The target is a Cullin protein neddylation domain-containing protein from Mucorales.

Target sequence: MYNHDFESADAHIWMNTEKLNEAIENNAAIDSTVLISRDQQVDAAIVRILKAKQSLSHGALLGEVTRQIRFPLTAPEVKQRIELLIEKEYIERTEDDGYRYT

Starting binder sequence: SLFIQELKAQVAELKELIRRLLGSQEGLDTVLRYLDEGDPQGADEFFAKNSGLSEATAARIVDALNAAPNVLEFEIDAEKRAARKANQ

Structure prediction before any mutation:
């Protein structure tokens, strides 16, 4: 029974399978891979993590990136992105084998 | 730039889709809080449970929302850095 004889300050919206399928099919934004490469996603994650945490050790940064990035990503690949971001001066090395946002 | 404007539109569409599927702004805010805390698995589980979507479909939507705002923020920062350098 999708409809009820209840009144509410907020309208209840009963979703059915047809409406849900239409919303999914009509929303091209669901597939973000069309506009965003994996390297861009890794770079953005590294910078955002370091902005939020100020600085992190290499192990801690790798752990956070791996937790947030859901496609296959190896430690050497993360290290390569880190080194490129250092070269571009988005982040810098700390004295304790870590990194911080510049 | 056109890329930043396209990403902004994508983020807005994703937020509105999630809000409609959850039936409330409070539901969307919960998803966003999980993502801000760096917990996309928590966002997936909450969204799937409260939308009726399969875990796979919920994860696709969450992945898009997790990726696009981060890249948008990065690109805005890159433009600011380039503008400062051009003004020196």
């Amino acid at each position: 029974m999708y409809n009820h004889d209840f009144e509410s300050a907020d309208a209840h919206i009963w979703m059915n399978t047809e409406k849900l399928n239409e919303a999914i099919e009509n929303n091209a934004a669901i597939d973000s891979t069309v506009l965003i490469s994996r390297d861009q996603q890794v770079d953005a994650a590294i910078v955002r993590i370091l902005k939020a945490k100020q600085s992190l050790s290499h192990g801690a940064l790798l752990g956070e990136v791996t937790r947030q990035i859901r496609f296959p990503l190896t430690a050497p690949e993360v290290k390569q992105r880190i080194e490129l971001l250092i070269e571009k001066e988005y982040i810098e090395r700390t004295e304790d084998d870590g990194y911080r946002y510049t | 730039s056109l890329f930043i404007q396209e990403l902004k539109a994508q983020v807005a569409e994703l937020k509105e889709l999630i809000r409609r599927l959850l039936g409330s702004q409070e539901g969307l805010d919960t998803v966003l809080r999980y993502l801000d805390e760096g917990d996309p698995q928590g966002a997936d589980e909450f969204f799937a449970k409260n939308s009726g979507l399969s875990e796979a479909t919920a994860a696709r939507i969450v992945d898009a929302l997790n990726a696009a705002p981060n890249v948008l923020e990065f690109e805005i920062d890159a433009e600011k850095r380039a503008a400062r350098k051009a003004n020196q």

All structures and outcomes described here are model predictions, and none comes from an experiment.

Round 1 tests L17Y+E73W on the starting design, the initial baseline. Binder L17 rests against target I30, and binder E73 forms salt bridges with target R48 and K51. Swapping in the pair is predicted to leave an about equally good binder. The binder repositions, Y17 finds no lasting partner, and W73 lies along target V47, R48 and K51. This nonpolar contact may offset the lost charge pairing. The baseline stays.

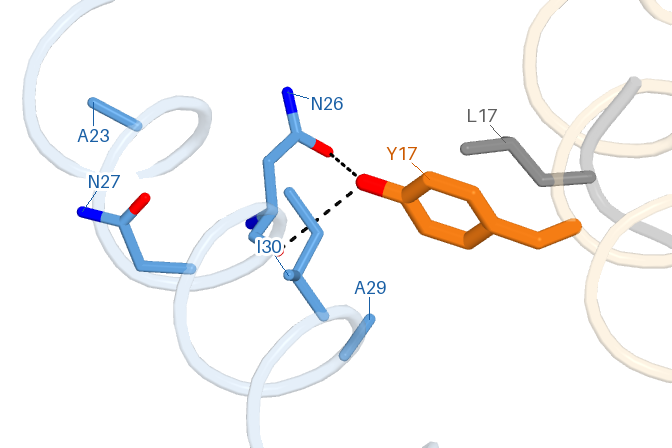
L17Y near target A23, N26, N27, A29 and I30, with the old side chain gray, the new one orange and target residues blue. Here and below, any dashes link polar atoms that lie close in one sampled model; only those that persist from model to model count as bonds in the text.

Round 2 makes E37D in helix 2, where the glutamate grazes target R67. Provided D37 is present, the modelled hold on the target stays about the same. D37 gains a backbone hydrogen bond to R67, apparently too little to matter, and is not kept.

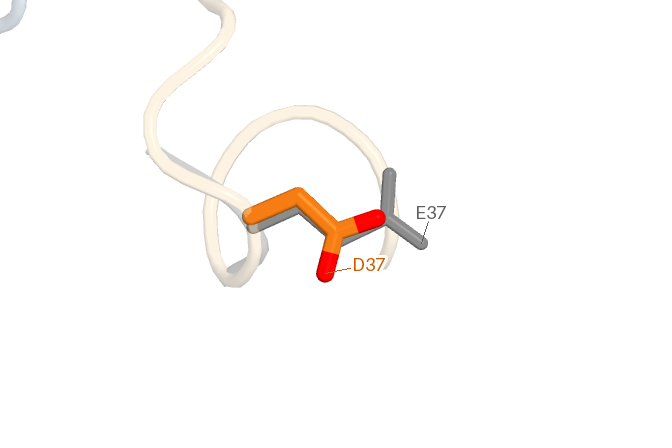
E37D, with no target residue near enough to draw.

Round 3 makes E6D in helix 1, where E6 brushes target L35. Given this replacement, the binder is expected to bind much as before. The shorter aspartate loses that contact, and other contacts with target I24, A29 and I30 lapse, suggesting that these contribute little here. The baseline is unchanged.

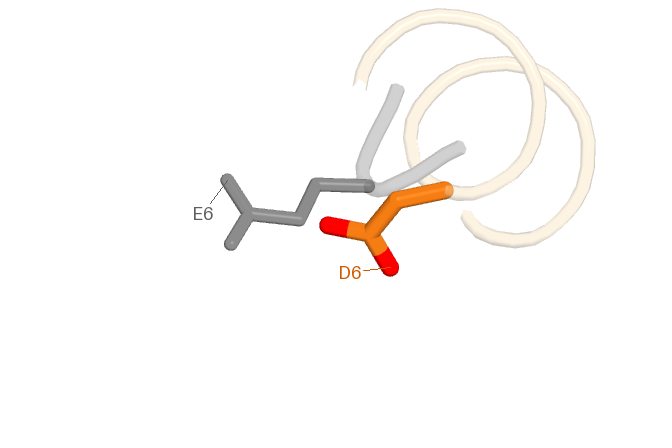
E6D, with the old binder laid onto the new pose and no target residue close enough to show.

Round 4 combines A68W+V71P in helix 4. Binder A68 lightly meets target I36, while V71 nestles against target I36, Q40 and Q41. Swapping these in gives a far weaker predicted binder, and both are dropped. The complex can no longer be placed reliably. Proline may disrupt the helix and tryptophan may crowd the interface, but their effects cannot be separated.

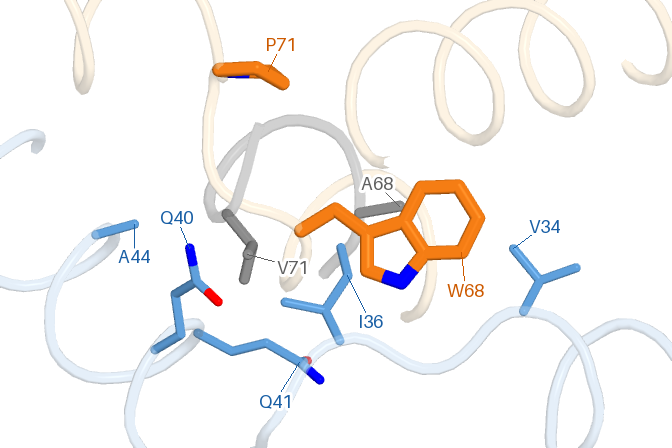
A68W+V71P beside target V34, I36, Q40, Q41 and A44.

Round 5 tests D36Q+D77Q. Binder D36, in helix 2, pairs with target R48; binder D77, in helix 4, pairs with target K51 and hydrogen-bonds to target Y101. With both replacements present, the predicted hold loosens, so neither is kept. The glutamines find no regular partners, and the binder moves, losing contacts with target A29 and I30. This basic patch probably favors negative charge, although either aspartate could account for the loss.

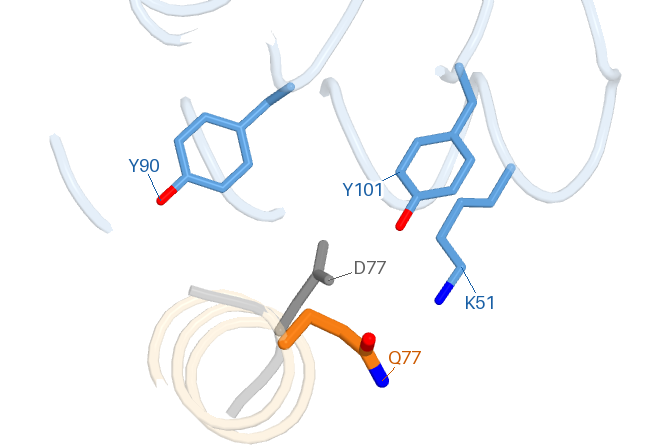
D77Q with target K51, Y90 and Y101.

Round 6 makes L17M, replacing the helix 1 leucine that contacts target I30. Given methionine, the binder is predicted to bind about as well. M17 only skims target N27, and other binder contacts with I30 fade, while binder R81 gains contacts with target Y90 and Y101. Position 17 appears tolerant, and the baseline stays.

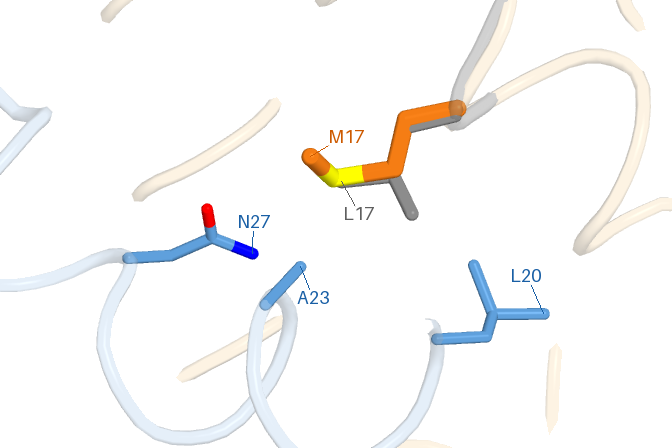
L17M near target L20, A23 and N27, with the old binder laid onto the new pose.

Round 7 makes F3Y near the start of helix 1, where the phenylalanine leans on target L35. Swapping in tyrosine yields a far stronger predicted binder. Y3 keeps the ring contact and adds hydrogen bonds to the backbone of target L35 and to target Q40. The added hydroxyl probably explains the gain, satisfying polar groups beside a nonpolar patch. This design becomes the baseline.

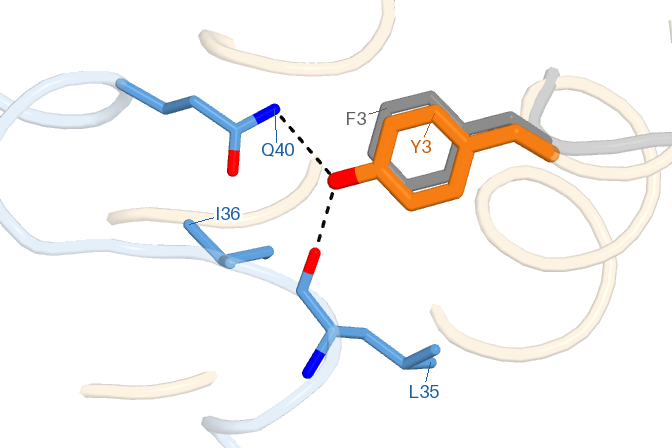
F3Y with target L35, I36 and Q40.

Round 8 combines A68V+V71A in helix 4, at the alanine just reaching target I36 and the valine contacting target I36, Q40 and Q41. With this pair present, the computed hold is about unchanged. V68 meets target T33 and I36, A71 retains only I36, and binder Y3 loses its contacts with target L35 and Q40. Added bulk at 68 may compensate for these losses. Neither replacement is kept.

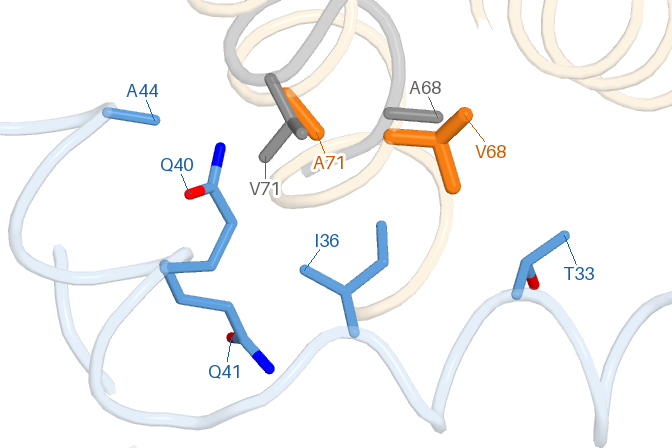
A68V+V71A among target T33, I36, Q40, Q41 and A44.

Round 9 tests Q10R+L21A in helix 1. In the baseline, binder Q10 lies against target L35, and binder L21 has no persistent partner. Given both, the binder is expected to bind about equally well. It settles differently, with R10 against target T33 and backbone hydrogen bonds from binder A21 and S51 to target N21 and from binder S54 to target E25. Binder Y3 leaves L35, so gains and losses plausibly cancel. The baseline stands.

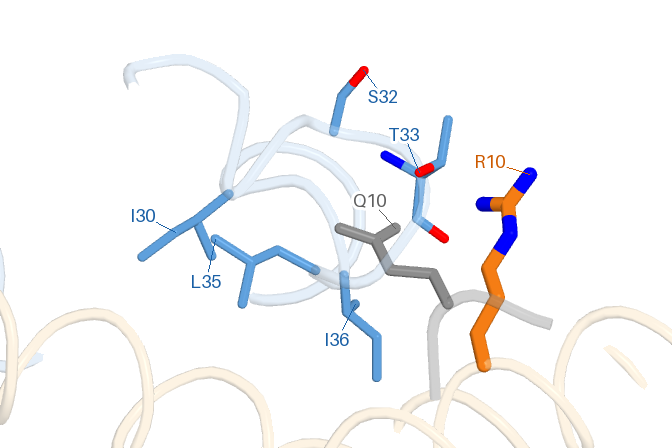
Q10R near target I30, S32, T33, L35 and I36.

Round 10 tests Q10K+R20K, replacing the same glutamine beside target L35 and a helix 1 arginine with no consistent contact. Swapping in the lysines leaves predicted binding about level. K10 hydrogen-bonds to the backbone of target S32 and lies along target T33 and V34, while K20 stays unengaged. The binder again moves, apparently trading the Y3 contacts at target L35 for others at target N21 and E25. The pair is set aside.

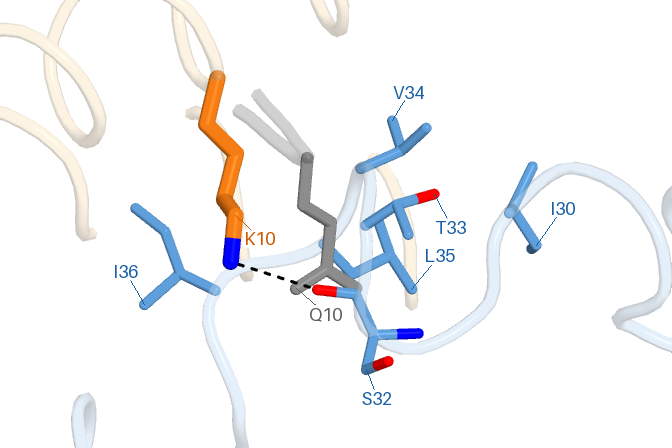
Q10K near target I30, S32, T33, V34, L35 and I36.

Round 11 combines E13F+V71F. Binder E13, in helix 1, has no stable partner in the baseline, whereas V71 fits against target I36, Q40 and Q41. With both phenylalanines present, the predicted hold loosens greatly, and they are discarded. No dependable binding arrangement emerges. Since alanine at 71 is tolerated in round 8, a ring may simply be too large there, though F13 could also contribute.

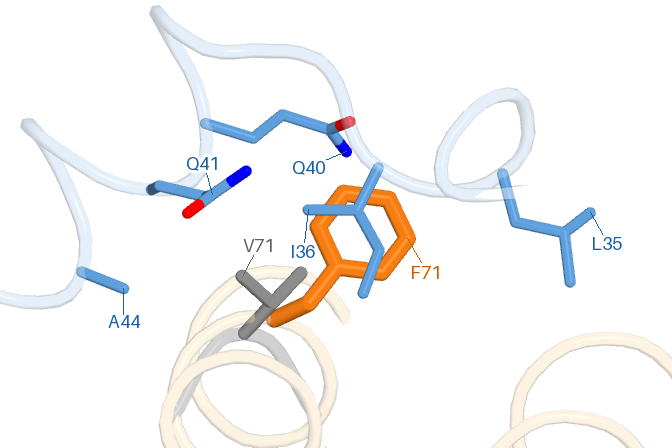
V71F laid onto the earlier design's pose, beside target L35, I36, Q40, Q41 and A44.

Round 12 makes R20K alone, at the helix 1 arginine that lacks a regular target partner. Given lysine, the binder is expected to bind no differently. K20 is likewise unengaged, as fits a conservative change at a peripheral position. The baseline remains.

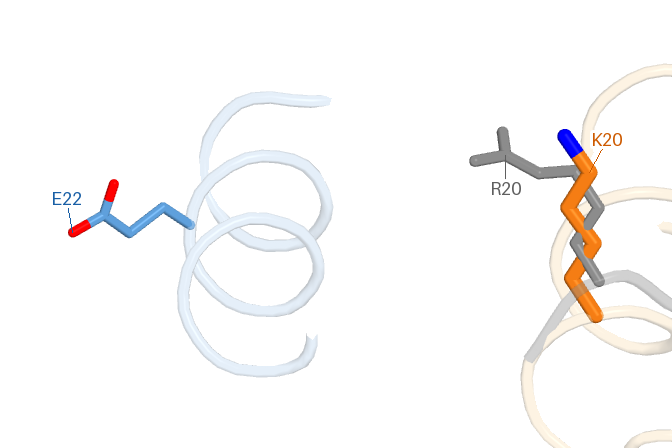
R20K near target E22.

Round 13 makes E75I in helix 4, where the glutamate lightly touches target Q40. Swapping in isoleucine leaves a far weaker predicted binder, so E75 stays. I75 touches Q40 just as lightly, and the contacts do not explain the drop. Loss of a polar partner for Q40, or the poorer helix preference of a β-branched residue, may be responsible.

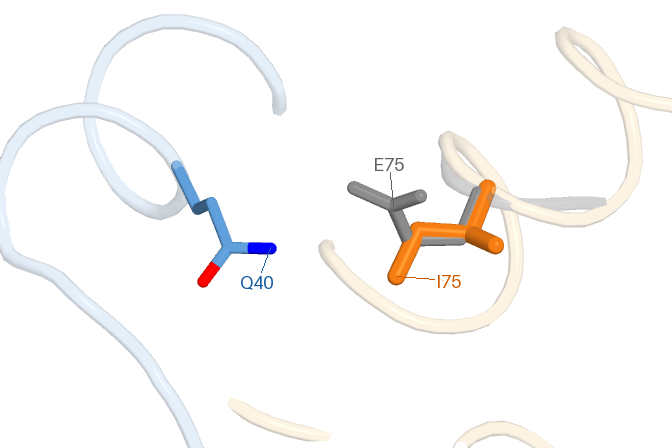
E75I beside target Q40.

Round 14 combines I61Y+A68L in helix 4. In the baseline, binder I61 has no sustained contact and A68 only grazes target I36. Provided both are present, the modelled hold tightens. Y61 reaches target I30, and L68 sits against target T33 and I36, although binder Y3 and L7 lose nonpolar contacts with target L35 and I36. The larger side chains probably fill unused space, but neither can be credited alone. Both enter the baseline.

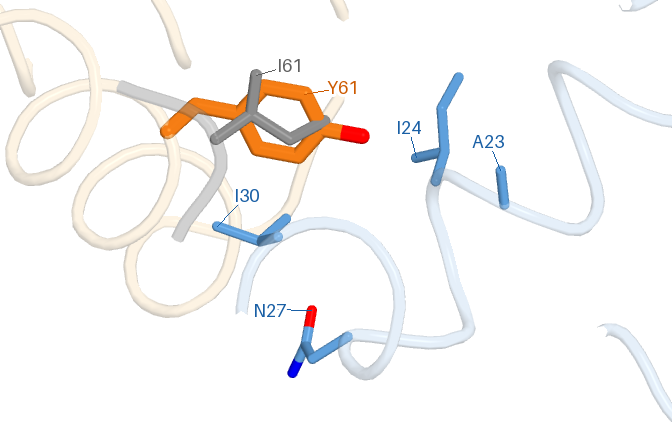
I61Y with target A23, I24, N27 and I30.

Round 15 tests E6Q+Q10A in helix 1. Binder E6 now has no steady partner, and Q10 skims target S32 and T33. Given this pair, the binder is predicted to bind better. Q6 and A10 only brush target L35, but the binder reseats: its L7 meets L35, its L17 meets target I24, and its Y61 leaves target I30 for the region around E25. Removing a charge and shortening a side chain may together allow this fit. Both are carried forward.

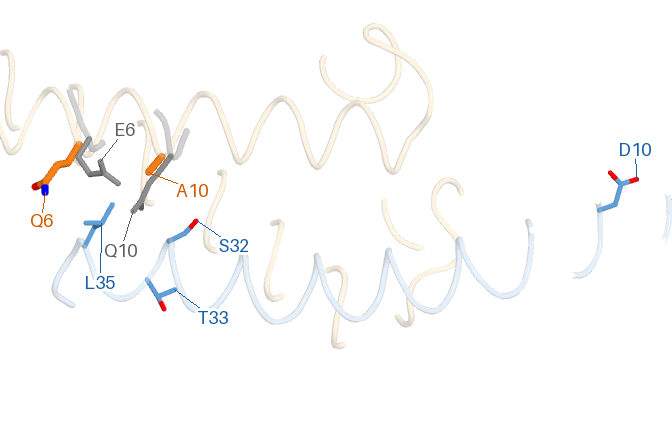
E6Q+Q10A near target D10, S32, T33 and L35.

Round 16 combines Y61I+A78V in helix 4. Binder Y61 hydrogen-bonds to the backbone of target I24 and E25 and rests against E25 and A28, while binder A78 contacts target Y90. Swapping in the pair gives a weaker predicted binder, and the baseline is retained. I61 meets only I24, and V78 still contacts Y90. Losing the tyrosine's hydrogen bonds is a plausible cause, though a cost from valine cannot be excluded.

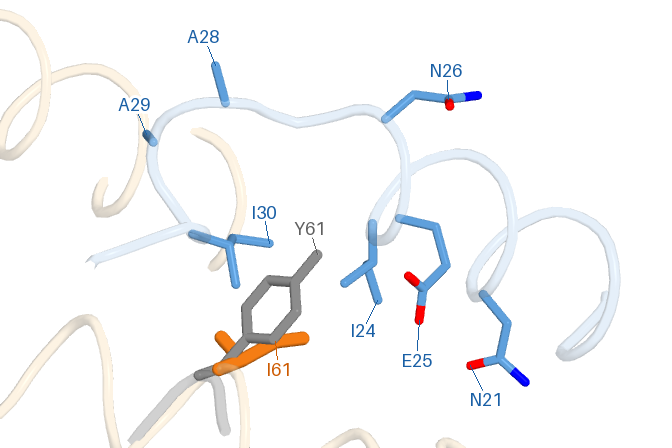
Y61I with target N21, I24, E25, N26, A28, A29 and I30.

Round 17 tests Q6V+T57R. Binder Q6, in helix 1, lightly contacts target L35, and T57, in helix 4, lies against target E25. With both present, the predicted hold stays about the same. V6 sits against L35 and R57 forms a salt bridge with target E22, while binder N70 loses nonpolar contact with target R48. The new charge pair may be too exposed to add much. Neither replacement is kept.

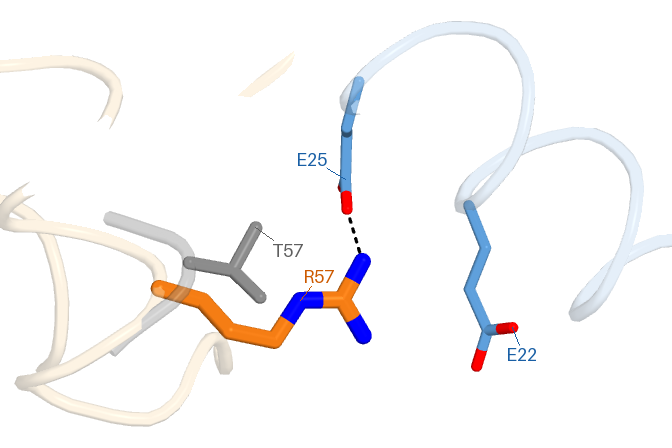
T57R near target E22 and E25.

Round 18 makes T57S, shortening the threonine beside target E25. Given serine, the binder is expected to bind about as well. S57 loses that contact and binder L17 leaves target I24, while binder Y61 gains contact with target N26. Position 57 seems to contribute little, and the baseline stays.

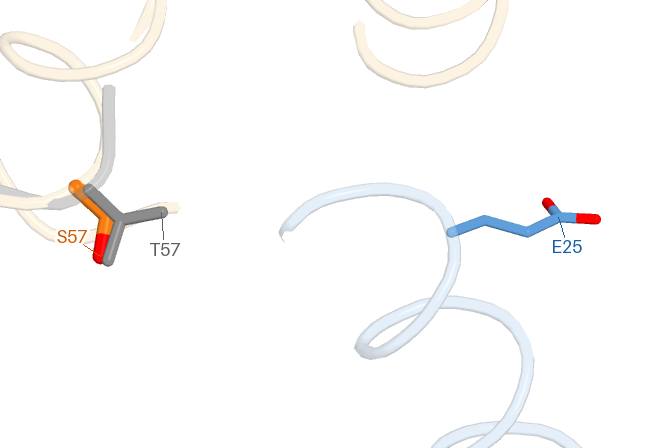
T57S beside target E25.

The best design is that of round 15, carrying F3Y+E6Q+Q10A+I61Y+A68L. It is predicted to bind far better than the starting design, with a confidently modelled interface.

Final binder sequence: SLYIQQLKAAVAELKELIRRLLGSQEGLDTVLRYLDEGDPQGADEFFAKNSGLSEATAARYVDALNALPNVLEFEIDAEKRAARKANQ

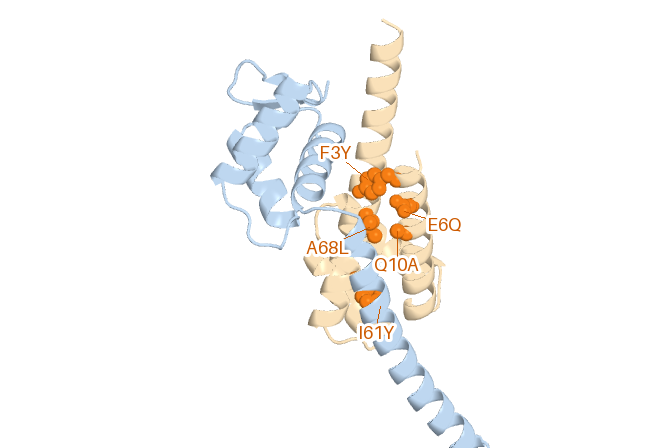
The final complex, with the target pale blue, the binder pale orange and side chains that differ from the start as orange spheres.

The predictions favor a binder whose helix 4 carries most of the interface. Binder L68 and V71 cover target I36 and its neighbors, where modest aliphatic side chains fit. Binder F74, never varied, lies against target D43, A44, V47, L85 and Y90, with binder A78 and R81 also meeting Y90. Tyrosines suit the places where a ring can also reach polar groups: position 3, the clearest single gain, bonds to target Q40 and the L35 backbone, and position 61, supported only by paired replacements, bonds to the target's I24 and E25 backbone. Glutamine at 6 and alanine at 10 are favored as a pair.

Acidic side chains suit the target's basic patches. Binder D36 pairs with target R48, the untested D44 and D63 pair with target R70, and D77 bonds to target Y101 near K51. Binder E75, which hydrogen-bonds to target Q40 in the final model, is best retained. Binder positions 17, 20, 37 and 57 tolerate the replacements tried without clear gain. The predictions argue against isoleucine at 75, neutralizing D36 and D77 together, Y61I+A78V, and proline or phenylalanine at 71, although each of the latter two appears only alongside a new aromatic residue elsewhere.